# Designing a minibinder for an Arf-GAP domain

The target is an Arf-GAP domain-containing protein from Kickxellomycotina.

Target sequence: MQERHEKILVAMTKEPANALCADCGQPGPRWASWNIGVFLCIRCSGFHRKMGTHISKVKSISLDVWTAEQIEAIQAKGNAKVNAQYNPNAELHPPPSGDREMEQYIRNKYERRLFMTQSSRVSTPTLTHPILNGSILGPMSMDLAGP

Starting binder sequence: NSLLEFYAEILAETARAMRRNLRLIDEELERGGPNSERFQRRVDKLLNYIKIYREVLRVFRAALAAQ

All structures here are modelled, so every effect on binding is a prediction rather than a measurement.

## Around target Ile42 and Gly46

Q: In round 1, is predicted binding preserved, improved, or reduced following Y7T?

A: Greatly reduced, so the starting design remains the parent sequence. Binder Tyr7, in helix 1, rests against target Ile42, whereas the threonine variant cannot be placed on the target with confidence. Threonine is probably too short to replace the ring on this hydrophobic side chain.

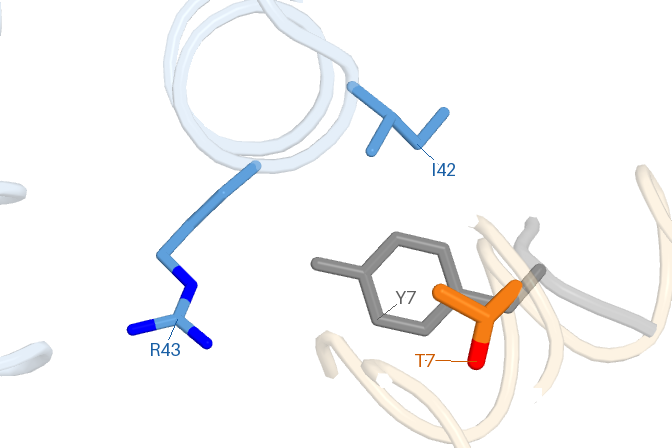
Y7T near target Ile42 and Arg43, with the old side chain gray, the new one orange and target residues blue. Each close-up shows one of several predicted models, with close polar atoms joined by dashes; the text follows the consensus of the predictions, so the two can differ.

Q: Does round 2's substitution, V56T, enhance predicted binding?

A: Yes, and the variant becomes the parent sequence. Binder Val56, in helix 2, leans on target Ile42, while the similarly shaped but more polar threonine only grazes it. A lighter contact does not explain the gain.

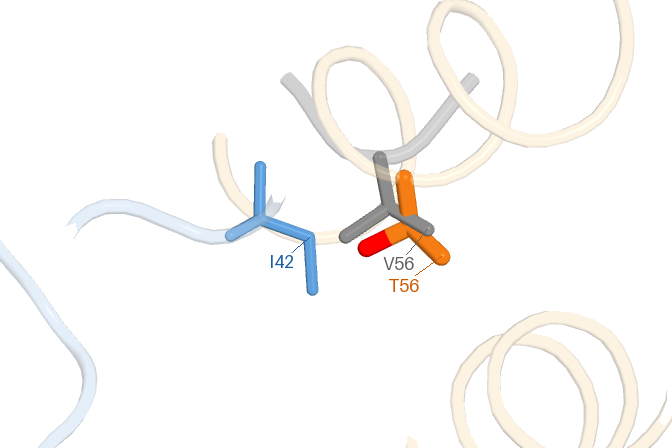
V56T beside target Ile42.

Q: Round 3 combines L3Y, Y7V, I10S and K51R: gain, loss, or wash?

A: A large predicted loss, and none is kept. Binder Tyr3 adds target Phe47 to leucine's contacts with Gly46 and Lys50, and Ser10 still meets target Trp31. However, Val7 lets go of target Ile42, and Arg51 leaves target Arg30, which also loses its hydrogen bond to binder Asn48 and its salt bridge to binder Glu55. Shrinking Tyr7 is a suspect after round 1, but the four effects cannot be separated.

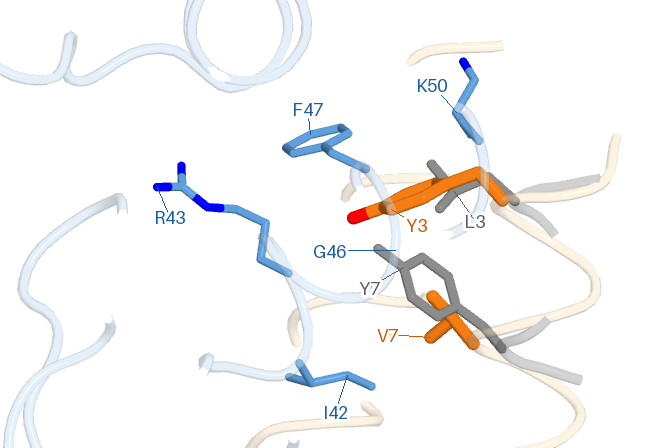
L3Y and Y7V with target Ile42, Arg43, Gly46, Phe47 and Lys50.

Q: Which is predicted to bind more strongly in round 4, L3E or the parent sequence?

A: The parent sequence, by a wide margin. Binder Leu3 lies against target Gly46 and Lys50, while glutamate merely brushes Phe47 and Lys50 and forms no salt bridge. Glycine leaves the target's helix surface exposed, and a nonpolar side chain likely covers it better than a charged one.

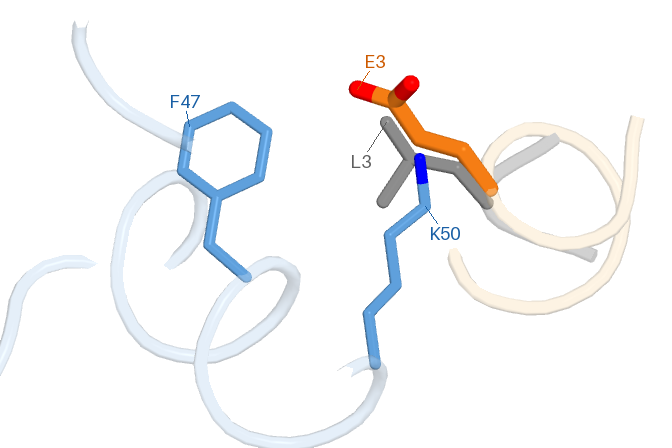
L3E near target Phe47 and Lys50, with the old binder laid onto the new pose.

## Helix 2 beside target Arg30

Q: Does K51P, in round 5, preserve, improve, or reduce predicted binding?

A: It reduces it and is dropped. Proline still touches target Arg30 and removes binder Lys51's positive charge from beside it. Yet Arg30 loses its contact with binder Ile52 and its salt bridge with binder Glu55. Proline cannot donate a backbone hydrogen bond, so it may distort this stretch of helix.

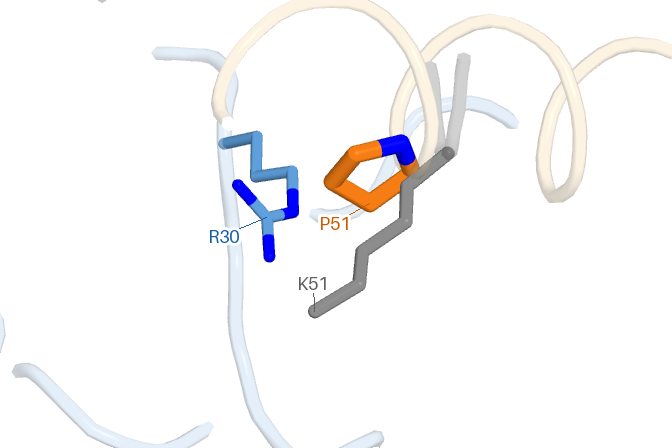
K51P next to target Arg30.

Q: Is N48D expected to enhance binding in round 6?

A: No, it weakens predicted binding, and the parent sequence stands. Binder Asn48 hydrogen-bonds to target Arg30 and Ser62. Aspartate keeps the Ser62 bond and makes a salt bridge with Arg30, but it also sits near target Glu6. Repulsion between the two acids may outweigh the new pairing.

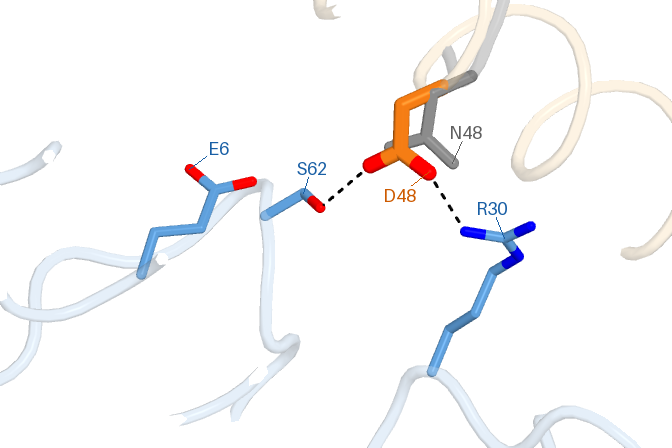
N48D among target Glu6, Arg30 and Ser62.

## The binding faces of both helices

Q: A quick check on F6L in round 7: gain, loss, or wash?

A: A large predicted loss, so phenylalanine stays. Binder Phe6 contacts target Trp31, Gly46 and Arg49. Leucine keeps the last two but trades Trp31 for Lys50, and binder Tyr7 slips off target Ile42. A broad, flat ring seems to fill this site and steady its neighbour in a way leucine cannot.

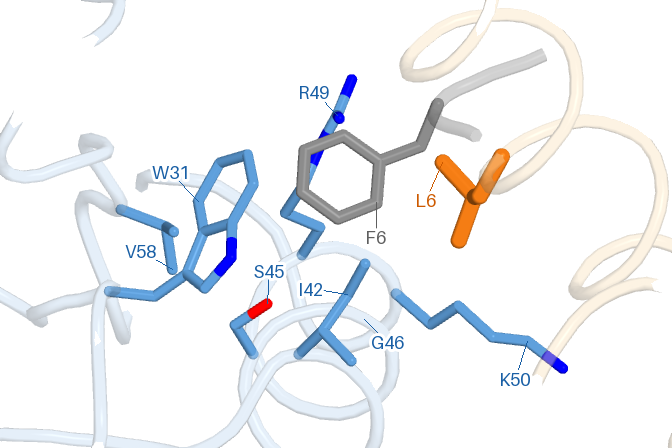
F6L with surrounding target residues, including Trp31, Gly46, Arg49 and Lys50.

Q: How does round 8's E13K rank against the parent sequence?

A: The variant is predicted to bind more strongly and is carried forward. Binder Glu13, in helix 1, places a negative charge close to Asp64 in a target loop. Lysine turns that repulsion into a salt bridge, the likely source of the gain.

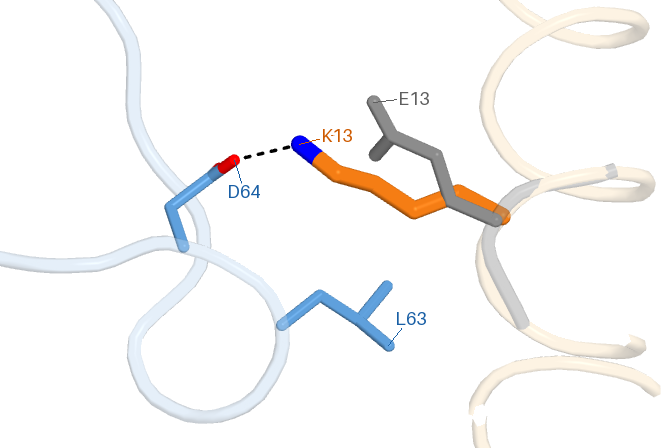
E13K near target Leu63 and Asp64.

Q: Is predicted binding preserved, improved, or reduced by N1Q, N48S, E55V and T56I together in round 9?

A: Sharply reduced, and all are discarded. Binder Ser48 loses asparagine's hydrogen bonds to target Arg30 and Ser62, and binder Lys51 and Ile52 also part from Arg30. Val55 gives up a faint contact with target Ile42, while Ile56 reaches target Trp31 and Gln1 skims target Lys50. Uncovering Arg30 may be the main cost, though no single substitution can be blamed.

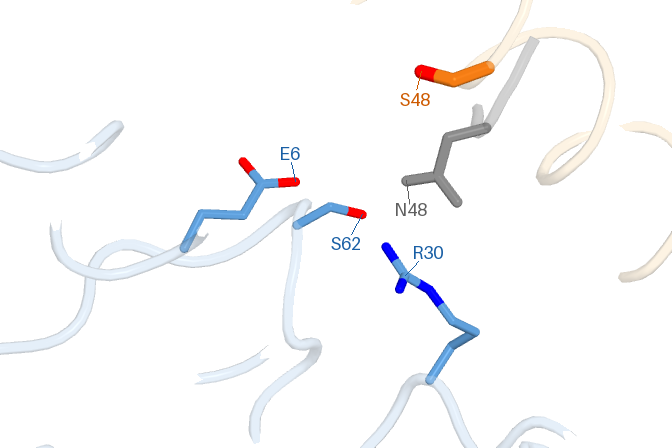
N48S with target Glu6, Arg30 and Ser62.

Q: Does the F6Y variant of round 10 enhance predicted binding?

A: Yes, and it becomes the parent sequence. Binder Tyr6 keeps phenylalanine's contacts with target Gly46 and Arg49, and now both touches and hydrogen-bonds to target Ser45. Binder Leu3 also reaches target Phe47. Tyrosine plausibly helps by retaining the ring while offering a polar partner to the serine.

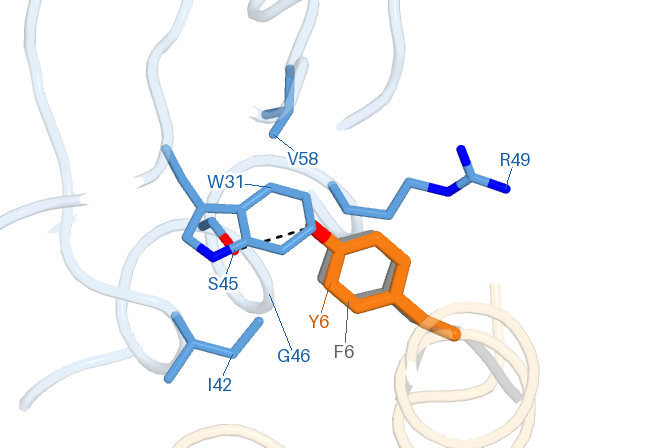
F6Y with surrounding target residues, including Ser45, Gly46 and Arg49.

## The connecting loop and the interface rim

Q: Is P34T, in round 11, a gain, a loss, or a wash?

A: A predicted wash, so proline stays. Binder position 34 lies in the loop between the helices, and neither side chain makes a lasting contact with the target. A few contacts shift elsewhere with little net effect.

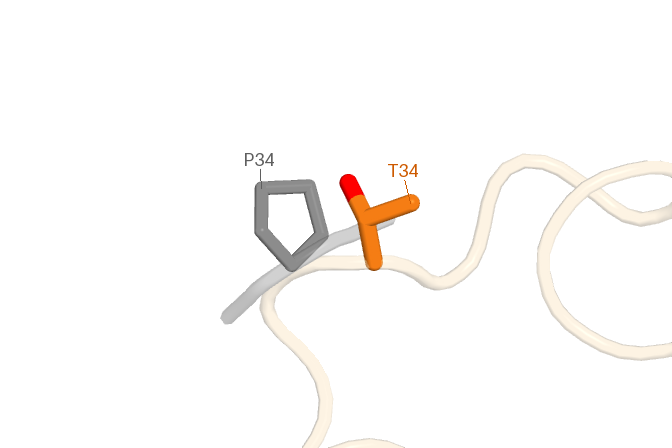
P34T, with no target residue close enough to be drawn.

Q: Rank round 12's combination of S2V, G32N, N48L and K51E against the parent sequence: which should bind more strongly?

A: The variant looks stronger in the prediction, and all four are carried forward. Binder Val2 meets target Lys50, where serine had no stable contact. Leu48 swaps asparagine's hydrogen bonds for packing against target Arg30, and Glu51 removes a positive charge beside that arginine while hardly touching it. Position 32 stays off the target, and binder Tyr7 gains target Gly46. Added nonpolar contact and reduced repulsion could both help, but the credit belongs to the set.

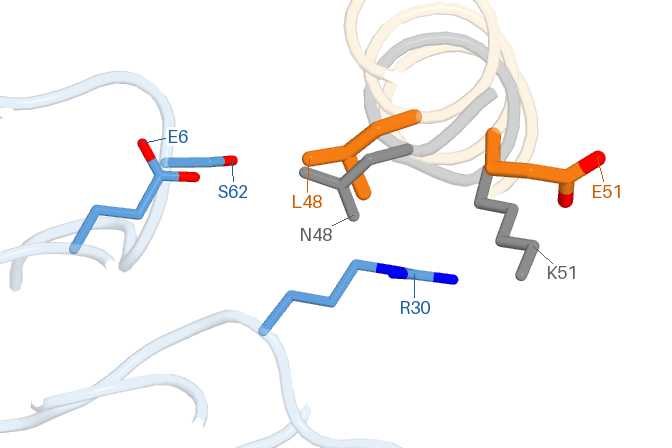
N48L and K51E near target Glu6, Arg30 and Ser62.

Q: In round 13, does A17I leave predicted binding preserved, improved, or reduced?

A: Preserved, and the parent sequence is unchanged. Binder Ala17, in helix 1, only just reaches target Leu63, while isoleucine settles against it. The hydrophobic pairing is reasonable, but it brings no clear benefit.

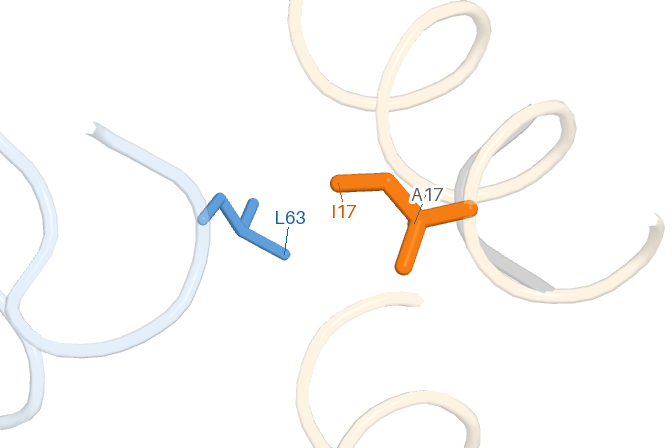
A17I beside target Leu63.

Q: Does A62V enhance predicted binding in round 14?

A: No, it is about the same, and alanine is retained. Near the end of the binder's helix 2, both alanine and valine only graze target Asp99. A slightly larger nonpolar group probably has little to offer an acid at that distance.

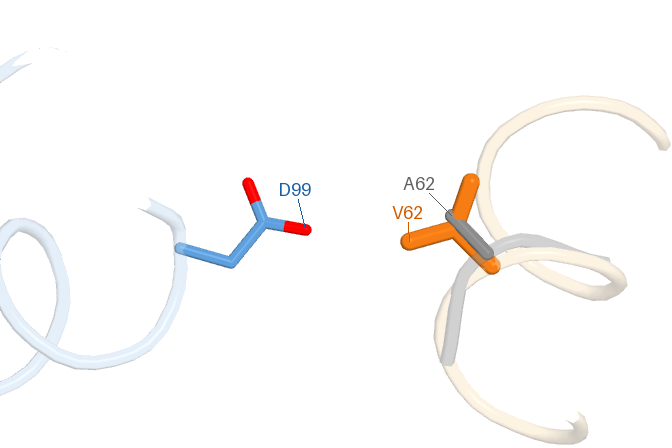
A62V near target Asp99.

## Helix 1, from target Trp31 to Lys50

Q: Round 15 brings A8S, I10T, T14A and E37P: gain, loss, or wash?

A: A predicted wash, and the set is not adopted. Binder positions 8 and 37 stay clear of the target, and position 14 skims target Leu63 with either side chain. Thr10 keeps isoleucine's contact with target Trp31. Binder Tyr6, Ile52 and Thr56 pick up target Val58, Trp31 and Ile42, respectively, which might offset any cost of the smaller side chains.

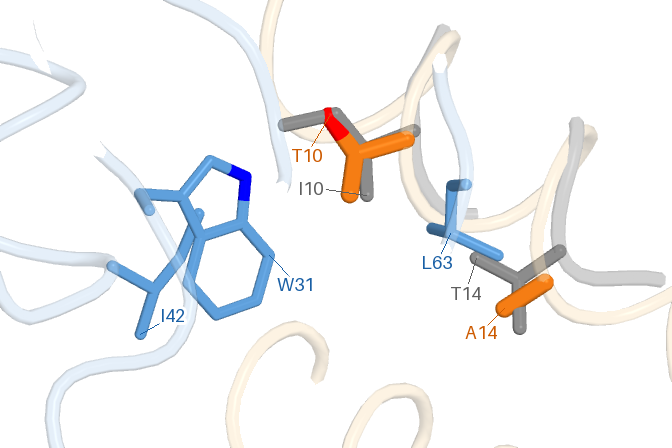
I10T and T14A with target Trp31, Ile42 and Leu63.

Q: Which has the stronger predicted binding in round 16, I10V or the parent sequence?

A: Neither, so isoleucine stays. Binder Val10 still sits against target Trp31 and adds Ile42. Binder Tyr7 gains a hydrogen bond to the backbone of target Arg43, and binder Glu9 a salt bridge with target Arg49, without a net gain. Position 10 appears to tolerate a smaller branched side chain.

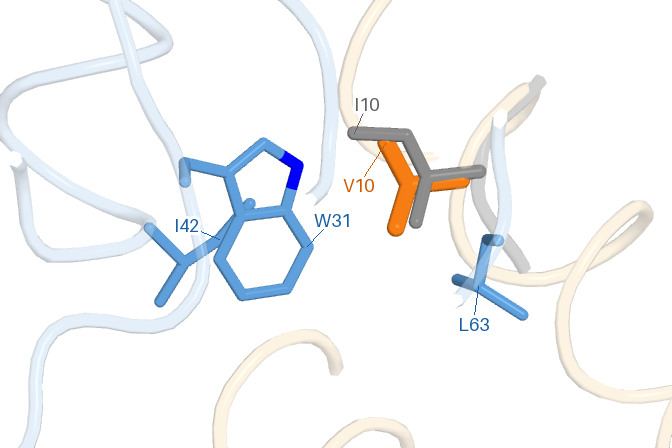
I10V among target Trp31, Ile42 and Leu63.

Q: Following V2Y in round 17, is predicted binding preserved, improved, or reduced?

A: Preserved, and valine is kept. Binder Tyr2 maintains valine's contact with target Lys50 and also lies along target Arg49, hydrogen-bonding to it, including to its backbone. Meanwhile, binder Leu3 gains target Phe47 and binder Tyr7 loses target Gly46. Bonds near the helix tip may do little more than replace bonds to water.

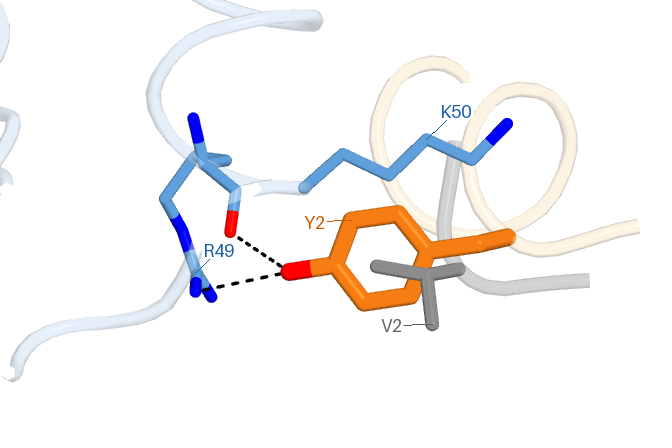
V2Y beside target Arg49 and Lys50.

## What the target wants from a binder

The best design is the round 12 variant, carrying S2V, F6Y, E13K, G32N, N48L, K51E and V56T. It is predicted to bind far better than the starting design, with a confidently modelled interface.

Final binder sequence: NVLLEYYAEILAKTARAMRRNLRLIDEELERNGPNSERFQRRVDKLLLYIEIYRETLRVFRAALAAQ

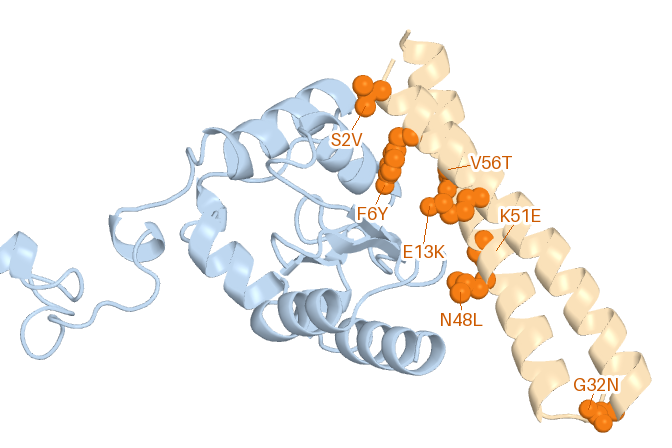
The final complex, with the target pale blue, the binder pale orange and side chains that differ from the start as orange spheres.

On helix 1, the predictions favor leucine at binder position 3 over target Gly46, tyrosine at 6 against target Ser45, Gly46 and Arg49, and tyrosine at 7 on target Ile42. Lysine at 13 suits target Asp64. Position 10 covers target Trp31 with isoleucine or valine, and position 2 meets target Lys50 with valine or tyrosine.

On helix 2, the favored design surrounds target Arg30 with binder Leu48, Ile52 and a salt bridge from Glu55, with glutamate replacing lysine at 51, although 48 and 51 improve only as part of a set. Threonine is preferred to valine at 56. Binder Lys45 pairs with target Glu6, Tyr49 contacts target Leu63, and Val59 contacts target Ile42 and Arg43, though these three go untested.

The predictions argue against losing the rings at binder positions 6 and 7, placing an acid at 3, 13 or 48, and putting proline at 51. The substitutions tried at 17, 34 and 62 make little predicted difference, and extra contacts alone do not reliably raise predicted affinity.